# Shaping an antibody against a bacterial ParB/Sulfiredoxin domain-containing protein

Target sequence: MDDVSDLRWEALDIVHRVQPAEGSWPEVLHDLHWNDGWRIEAIRNDILARGACTIPIRVTSTESGFRVVDGHRRVAAALSLLVDVPVEIVNGDEA

Starting antibody Fv: VH: EVQLVESGAEVKKPGSSVKVSCKASGGTFSNYVYSWVRQAPGQGLEWMGGIIVLFNSPNYAQKFQGRVTITADRSTSTVYMELSGLRSEDTAVYYCARGGGISAPYDFGLWGRGTLVTVSS VL: QSVLTQPPSASGTPGQRVTISCSGSSSNIGDDVVYWYQQLPGTAPKLLIYRNDERPSGVPDRFSGSKSGTSASLAISGLRSEDEADYYCATFDRSRGGFVFGGGTKLTVL

Predicted starting complex, target first:
């Protein structure tokens, strides 16, 4: 069940170098912790139990780099643990 | 042990402001989320807002947006709540409550004893 | 009016099982986890149940929580006189962007 993608990025690098789907990472993280905190905690616990984040986030290319299109909760959980996440680079038509 | 100690009771006039403090002792202050919950006499509990200390990131209930300011001072391990434009219906016991970690803001496992703020002319 | 609706009172005799209901909506209970707080007379609230059905250390297993659809329930088995208190359900409400408490239920032990 725990298929690990070959491509992995550190969560800390993601929040510094990859844009979120909308707004800024401080705004996204504020909303996730206040509004979705229990979901972030569940993902943290899953990462700790498995020893790694196993479900990839989805990113798309932009003119200036990359943008996360799905997986902001996984980024937040991985960031709190200072670990990497698997990454799937997708075409901009995929949601 | 670990405890939250709010500042003492206050009597205020309508239209003024009150600033209540909550000093946390025992444990690592920055790792937690702190909230303010009030209770008018004979009434239920009402969440006013809180702050994620690590990010200096407050969140306020819609009802209090614009009237409440919540801040934290890491050097003294103290959270503050300031409520402006006081009315008689703001008479309540104001509790400080500590959530879990930053992803468990509403798991209020630790509460202060509360402080009474009375608003009267 | 409270976003989360609880009966204003409940009662039982020692040894009985009582339940306290909490009715919400798709913007709160239907999409988020439920908490229960106990408030003994003259004291601060105490976390009784979190994340629908979990108990903090020190809360006996005769207290249990459950959730179905947009409603939640607190059950107290083996009712004791020290259980006489106010009980509040609570949850995050997405439409308000904040945490909300029910109106509270005063439990009387007869």
């Amino acid at each position: 069940m725990d298929d690990v993608s070959d491509l992995r990025w550190e969560a800390l690098d993601i929040v510094h170098r990859v844009q979120p789907a909308e707004g800024s990472w401080p705004e996204v993280l504020h909303d996730l912790h206040w509004n979705d905190g229990w979901r972030i905690e569940a993902i943290r616990n899953d990462i700790l139990a498995r020893g790694a984040c196993t479900i990839p986030i989805r990113v798309t290319s932009t003119e200036s780099g990359f943008r996360v299109v799905d997986g902001h909760r996984r980024v937040a959980a991985a960031l709190s643990l200072l670990v990497d996440v698997p990454v799937e680079i997708v075409n901009g038509d995929e949601a | 042990e670990v405890q939250l100690v709010e500042s003492g009771a206050e009597v205020k006039k309508p239209g003024s402001s009150v600033k209540v403090s909550c000093k946390a002792s025992g444990g690592t202050f920055s790792n937690y989320v702190y909230s303010w919950v009030r209770q008018a006499p004979g009434q239920g509990l009402e969440w006013m807002g809180g702050i994620i200390v690590l990010f200096n990131s407050p969140n306020y209930a819609q009802k209090f947006q614009g009237r409440v300011t919540i801040t934290a001072d890491r050097s003294t391990s103290t959270v503050y709540m300031e409520l402006s434009g006081l009315r008689s219906e703001d008479t309540a016991v104001y509790y400080c409550a500590r959530g879990g970690g930053i992803s468990a803001p509403y798991d209020f496992g630790l509460w202060g004893r509360g402080t009474l703020v009375t608003v009267s002319s | 009016q409270s976003v989360l609706t609880q009966p204003p009172s409940a009662s039982g005799t020692p040894g009985q099982r009582v339940t306290i209901s909490c009715s919400g909506s798709s913007s709160n209970i239907g999409d988020d986890v439920v908490y229960w707080y106990q408030q003994l007379p003259g004291t601060a609230p105490k976390l009784l149940i979190y994340r629908n059905d979990e108990r903090p250390s020190g809360v006996p297993d005769r207290f249990s929580g459950s959730k179905s659809g947009t409603s939640a329930s607190l059950a107290i088995s083996g009712l004791r006189s020290e259980d006489e208190a106010d009980y509040y359900c609570a949850t995050f409400d997405r439409s308000r962007g904040g945490f909300v408490f029910g109106g509270g239920t005063k439990l009387t032990v007869l």

The site on this ParB/Sulfiredoxin domain-containing protein is a mostly helical stretch from His30 to Arg44. Target residues carry no prefix, while the antibody's heavy and light chain residues carry H: and L:, numbered sequentially along each chain.

At the start, H:Val33, H:Ile52, H:Asn59, H:Pro105 and H:Tyr106 surround Trp34. H:Ser57 hydrogen-bonds to His30, and H:Ser103 to His33. The light chain meets Asn35, Trp38, Arg39 and Glu41.

All structures and outcomes here are computed, and none has been measured. Each mutant is made from and compared with the current lead, initially the starting antibody.

## 1. H:Ala104Ser + L:Val34Ala

H:Ala104Ser + L:Val34Ala leaves predicted binding about the same and is not kept. Neither original residue, in CDR-H3 and CDR-L1 respectively, holds a steady contact with the target. The new serine only grazes Glu41 and the smaller L:Ala34 stays out of contact, so the interface has little to gain or lose.

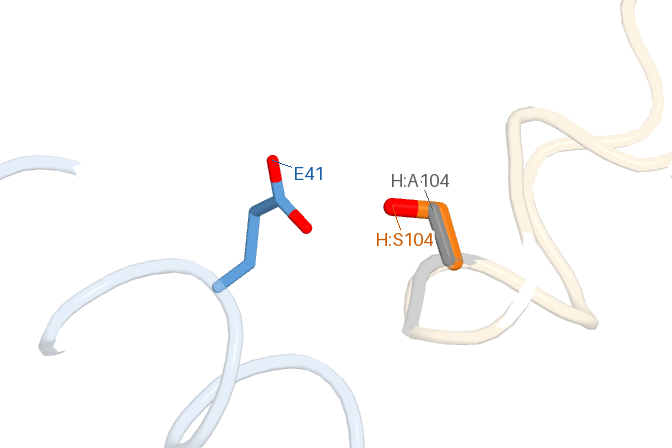
H:Ala104Ser near Glu41, with the old side chain in gray, the new one in orange and the target in blue. Only one of the repeated predictions is pictured each time, with dashes for its possible hydrogen bonds; the text follows the consensus of the predictions, so the two can differ.

## 2. H:Ser57Asp + H:Pro105Lys

H:Ser57Asp + H:Pro105Lys is a poorer predicted binder and is set aside. In CDR-H2, the aspartate keeps serine's hydrogen bonds and adds one to His33. In CDR-H3, lysine still lies against Trp34 and also bonds to the His33 backbone. Other CDR-H2 residues gain packing, but H:Ile102 and H:Ser103 lose their hold on His33. Replacing a rigid proline may unsettle CDR-H3, although this pair cannot separate the two effects.

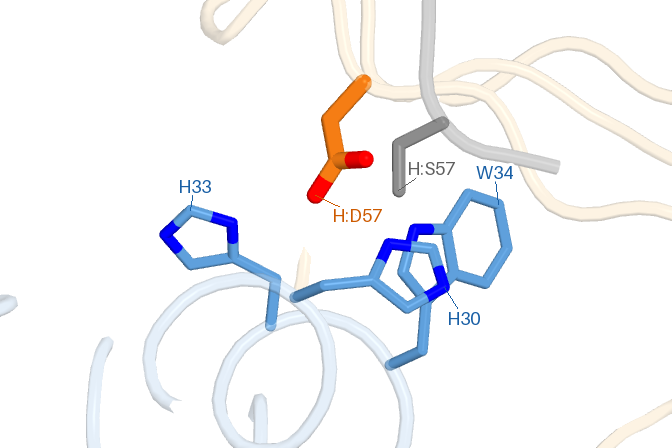
H:Ser57Asp with target His30, His33 and Trp34.

## 3. H:Ser103Glu

H:Ser103Glu is predicted to diminish binding sharply, so the current lead stands. The serine bonds to His33 while fitting closely against Gly37, Ile40 and Glu41. The mutant cannot be placed reliably on the target. Glutamate is probably too long for this space, and its charge may be repelled by Glu41.

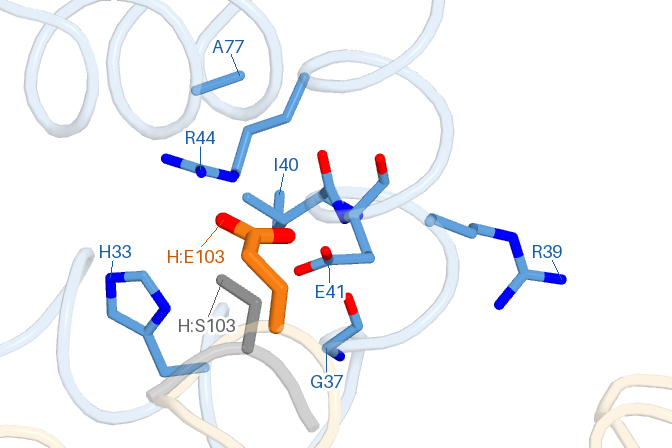
H:Ser103Glu overlaid on the earlier design's pose, among target residues including His33, Gly37, Ile40 and Glu41.

## 4. L:Phe92His + L:Gly97Leu

L:Phe92His + L:Gly97Leu is computed to be favorable and becomes the current lead. Both positions lie in CDR-L3. Phenylalanine can only rest against Asn35, whereas histidine keeps a ring there and also hydrogen-bonds to it. Leucine brushes Asn35, where glycine has no steady contact. A polar partner for the target's amide is a plausible source of the gain, though leucine may contribute.

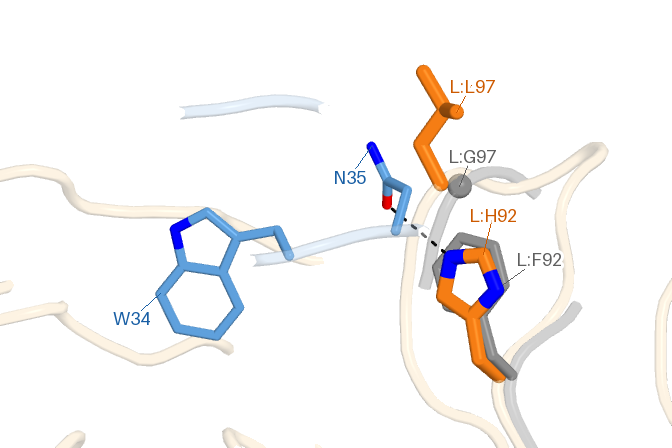
L:Phe92His + L:Gly97Leu beside target Trp34 and Asn35.

## 5. H:Ile52Val + L:Asp31Glu

For H:Ile52Val + L:Asp31Glu, the predicted effect is strongly negative, and neither replacement is kept. Valine in CDR-H2 retains the Trp34 contact and also meets His33. Glutamate in CDR-L1 preserves aspartate's salt bridge and backbone hydrogen bond with Arg39. Meanwhile H:Ser103 leaves Gly37 and switches its hydrogen bond from His33 to Glu41. These modest shifts do not explain so large a loss.

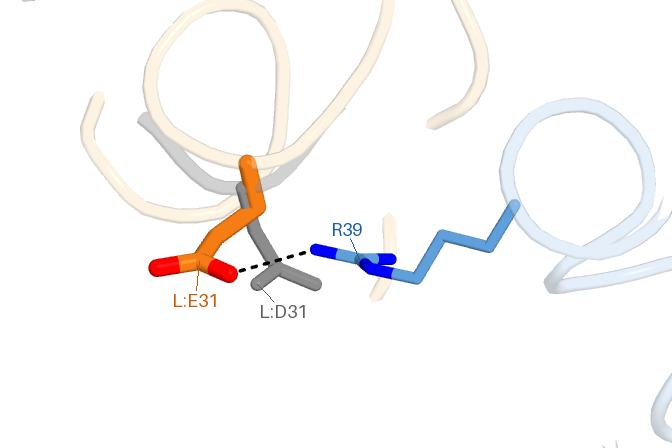
L:Asp31Glu next to target Arg39.

## 6. H:Ile52Val

H:Ile52Val alone is less likely to bind, by the model, and is dropped. Valine still touches Trp34, and H:Ser103 shifts as before. Being one carbon smaller than isoleucine, valine may fill the space beside the indole ring less well. The loss is milder than in mutant 5, suggesting that L:Asp31Glu adds a cost there.

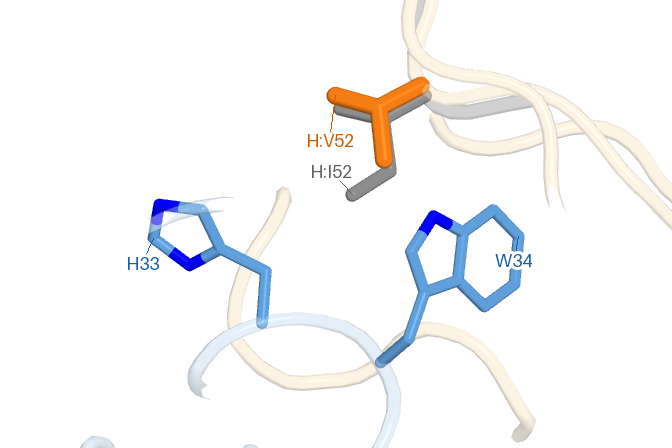
H:Ile52Val with target His33 and Trp34.

## 7. H:Ser103His + L:Asp32Phe

H:Ser103His + L:Asp32Phe is a far poorer predicted binder and is discarded. No dependable bound arrangement emerges, so only the old contacts offer clues. Histidine, like glutamate earlier, may overfill the serine's niche. In CDR-L1, a phenylalanine side chain cannot reproduce aspartate's hydrogen bond to Trp38. Either or both could be responsible.

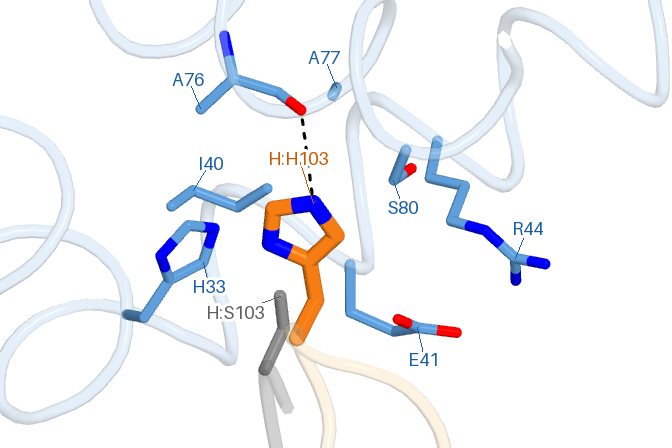
H:Ser103His among target residues including His33, Ile40, Glu41 and Arg44.

## 8. H:Val33Pro + L:Val33Pro

H:Val33Pro + L:Val33Pro is predicted to boost binding, and both prolines enter the current lead. In CDR-H1, proline gives up valine's contact with Trp34, while in CDR-L1 it stays against Trp38. H:Asn59 gains contact with His30, and L:Asp31 loses its backbone bond to Arg39. The contacts show no obvious net gain, but proline restricts the backbone and may hold the loops in suitable shapes.

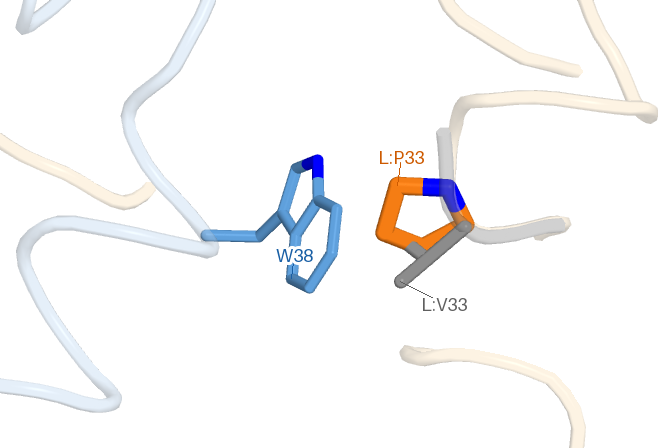
L:Val33Pro beside target Trp38.

## 9. H:Ile51Met

H:Ile51Met is computed to be roughly neutral, and the current lead keeps its isoleucine. Both side chains are hydrophobic, and either residue only skims Trp34. Unlike its neighbor H:Ile52, this CDR-H2 position appears to contribute little directly to the interface.

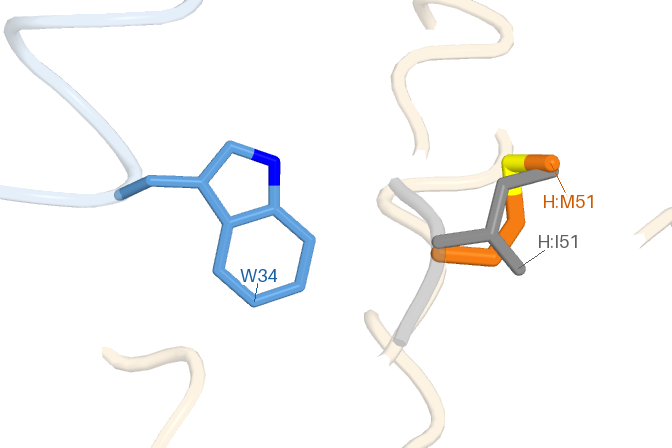
H:Ile51Met near target Trp34.

## 10. H:Ser57Ile + L:Asp31Glu

The predicted effect of H:Ser57Ile + L:Asp31Glu is negative, so the pair is left behind. Glutamate forms a salt bridge with Arg39, which the lead's aspartate now only brushes. Isoleucine rests on His30 and bonds to it through the backbone, but serine's side-chain bond to His30 and backbone bond to Trp34 disappear. Those losses may outweigh any benefit from the salt bridge.

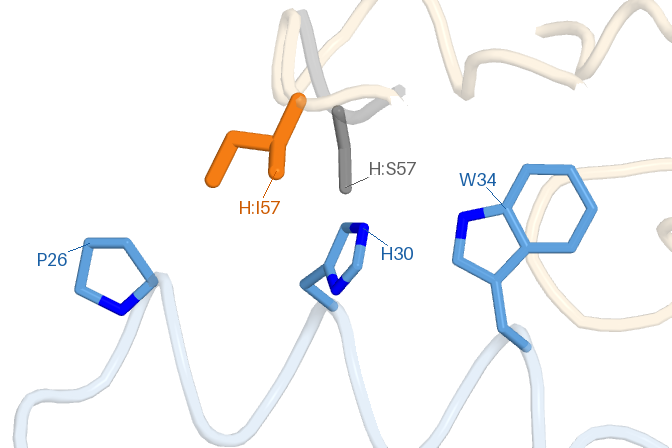
H:Ser57Ile with target Pro26, His30 and Trp34.

## 11. L:His92Ser

L:His92Ser is computed to be unfavorable, and histidine stays. Serine loses both the packing and the hydrogen bond with Asn35, making only a glancing contact with Trp34. H:Asp107 also comes close to the like-charged Glu41. Polarity alone seems insufficient here, since the side chain must also reach Asn35.

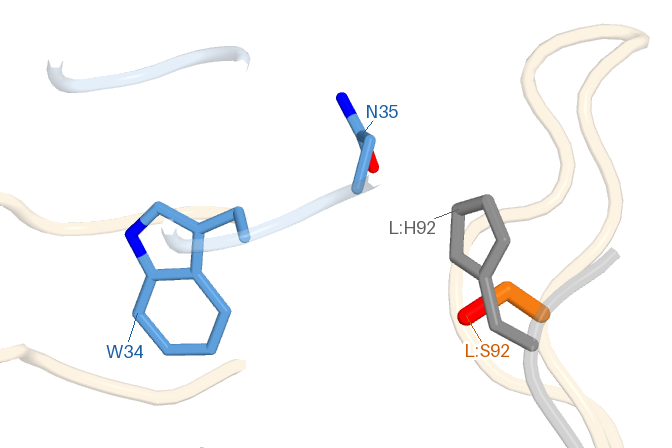
L:His92Ser near target Trp34 and Asn35.

## 12. H:Asn59Leu + L:Pro33Val

With H:Asn59Leu + L:Pro33Val, the antibody is less likely to bind, by the model, and the current lead is unchanged. Leucine in CDR-H2 keeps asparagine's contact with Trp34 but loses His30. The restored valine meets Trp38 as proline does. The cost could lie in the missing His30 contact, a more flexible CDR-L1, or both.

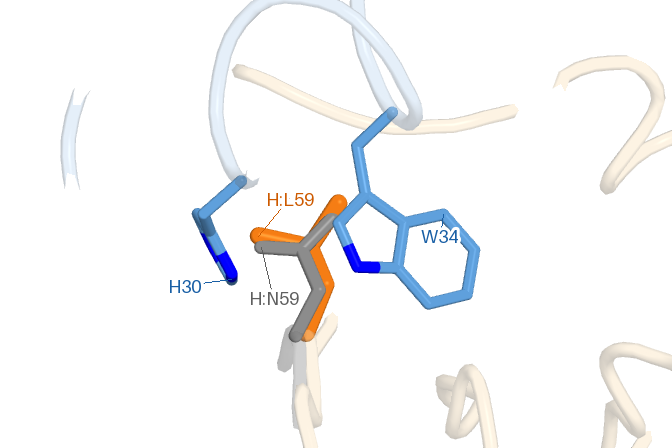
H:Asn59Leu with target His30 and Trp34.

## 13. H:Gly50Lys

H:Gly50Lys is computed to be highly unfavorable and is not carried forward. This CDR-H2 glycine lies just within reach of Trp34, and the mutant has no trustworthy placement on the target. A long, charged side chain probably finds no room among the residues enclosing the tryptophan.

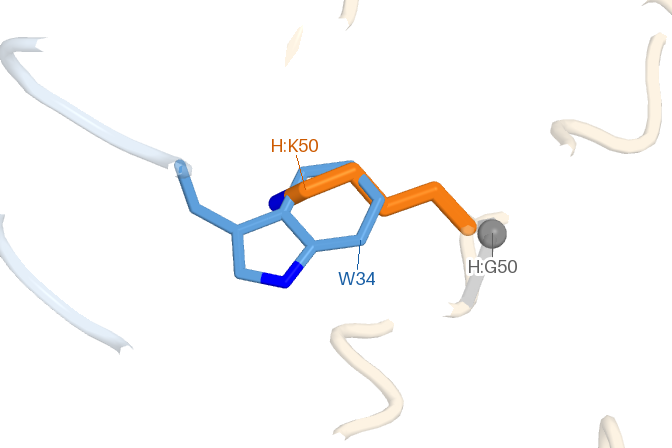
H:Gly50Lys overlaid on the earlier design's pose, beside target Trp34.

## 14. H:Ile102Val + L:Arg51Gln

H:Ile102Val + L:Arg51Gln makes little difference to predicted binding, and the current lead remains. The shorter valine in CDR-H3 almost loses touch with His33. In CDR-L2, glutamine gives up arginine's packing against Glu41 and merely grazes Trp38. Both original contacts seem dispensable, unless the replacements offset each other.

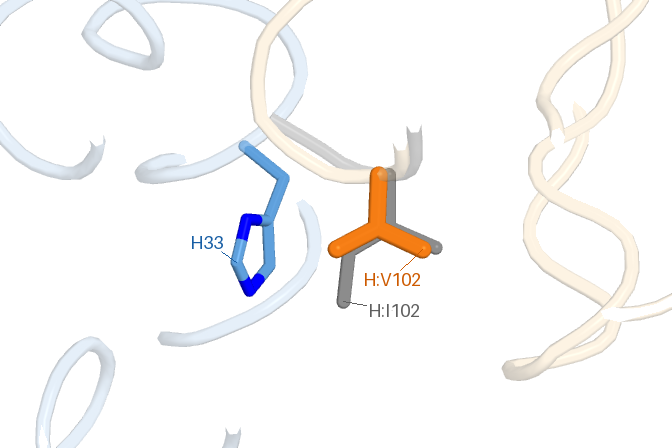
H:Ile102Val next to target His33.

## 15. H:Ser57Asp + H:Tyr106Arg

H:Ser57Asp + H:Tyr106Arg is predicted to diminish binding greatly and is set aside. Aspartate adds a hydrogen bond to Trp34 and packing against His30. Arginine in CDR-H3 preserves tyrosine's bond to the Trp34 backbone but loses its packing on that residue, while H:Ile102 moves from His33 toward Glu41 and Arg44. The tyrosine ring probably supplies a fit that a flexible, charged chain cannot.

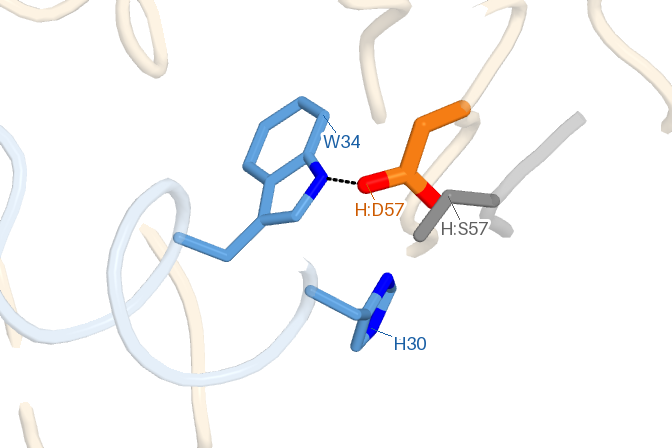
H:Ser57Asp with target His30 and Trp34.

## 16. H:Ser57Tyr + H:Pro58Leu

H:Ser57Tyr + H:Pro58Leu is a poorer predicted binder and is not retained. Tyrosine lies against Leu29 and His30 but lacks serine's hydrogen bond to His30. Leucine bonds to His30 through its backbone, where proline makes only faint contact. H:Phe55 loses His33 and H:Asn59 loses His30, suggesting that the added bulk or the missing proline disturbs CDR-H2.

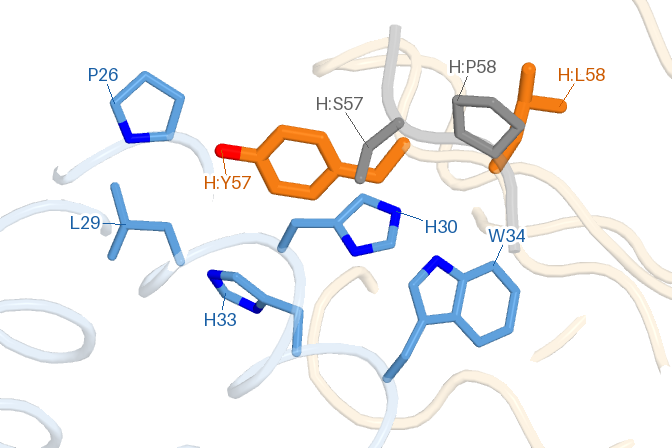
H:Ser57Tyr + H:Pro58Leu with target Pro26, Leu29, His30, His33 and Trp34.

## 17. H:Ser57Asp

H:Ser57Asp alone is a better predicted binder and becomes the current lead. Aspartate keeps the backbone bond to Trp34, fits against His30, and hydrogen-bonds to both through its side chain. Its branched carboxylate seems better suited than a hydroxyl to bridging these rings. H:Ser103 switches from His33 to Glu41, as in mutants 5 and 6, so that switch alone does not signal a loss.

This result points to H:Tyr106Arg as the liability in mutant 15. It also implicates H:Pro105Lys in mutant 2, less directly because that background differs.

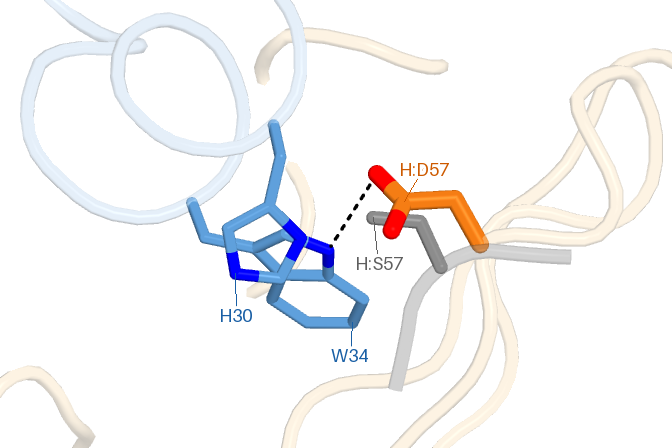
H:Ser57Asp beside target His30 and Trp34.

## 18. H:Asp57Leu + L:Leu97Ile

H:Asp57Leu + L:Leu97Ile is much less likely to bind, by the model, and is dropped. H:Leu57 touches His30 and bonds to it through the backbone, but the carboxylate's hydrogen bonds and the backbone bond to Trp34 are gone. L:Ile97 loses the faint Asn35 contact, and contacts with Glu41 thin out. Removing aspartate's polar network is the likelier cause, though it is not tested alone.

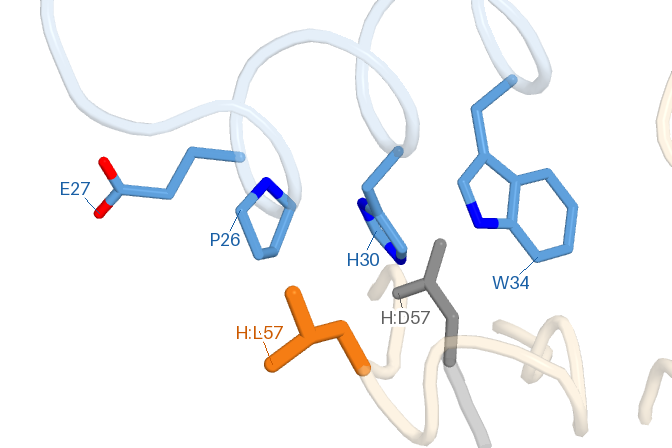
H:Asp57Leu with target Pro26, Glu27, His30 and Trp34.

## The final design

Mutant 17 is the best overall and a far better predicted binder than the start, with a confidently modelled interface. It carries H:Val33Pro + H:Ser57Asp + L:Val33Pro + L:Phe92His + L:Gly97Leu.

Final sequence: VH: EVQLVESGAEVKKPGSSVKVSCKASGGTFSNYPYSWVRQAPGQGLEWMGGIIVLFNDPNYAQKFQGRVTITADRSTSTVYMELSGLRSEDTAVYYCARGGGISAPYDFGLWGRGTLVTVSS VL: QSVLTQPPSASGTPGQRVTISCSGSSSNIGDDPVYWYQQLPGTAPKLLIYRNDERPSGVPDRFSGSKSGTSASLAISGLRSEDEADYYCATHDRSRLGFVFGGGTKLTVL

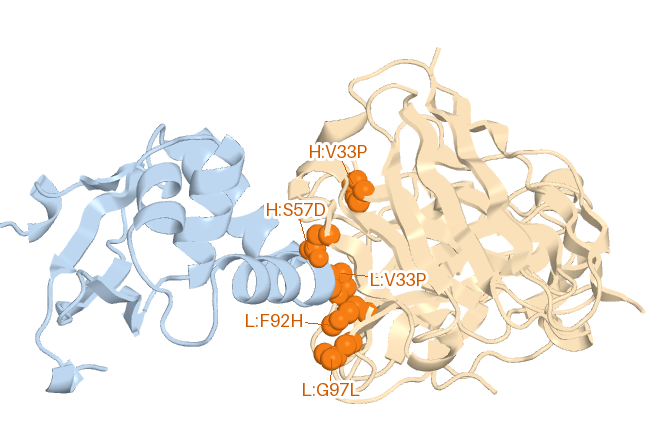
The final complex, with the target in pale blue, the antibody in pale orange and side chains that differ from the start as orange spheres.

## What this target wants from a binder

The predictions favor a close-fitting enclosure around Trp34, with isoleucine at H:52 and an aromatic tyrosine at H:106, supported by H:Pro105 and H:Asn59. Small residues are preferred where space appears tight: glycine at H:50 and serine at H:103.

Around this core, they favor polar side chains of suitable reach, notably aspartate at H:57 for His30 and Trp34, and histidine at L:92 for Asn35. In the final model, L:Asp32 hydrogen-bonds to Trp38, and salt bridges join L:Asp31 to Arg39, L:Arg51 to Glu41 and L:Arg94 to Asp36, although L:Arg51 seems replaceable. The prolines at H:33 and L:33 are favored as a pair, with their separate shares unknown.

The predictions argue against large or charged side chains at H:50 and H:103, shorter ones at H:52 and L:92, and arginine at H:106. On the weaker evidence of paired replacements, they also discourage glutamate at L:31, lysine at H:105 and bulky, largely hydrophobic residues at H:57.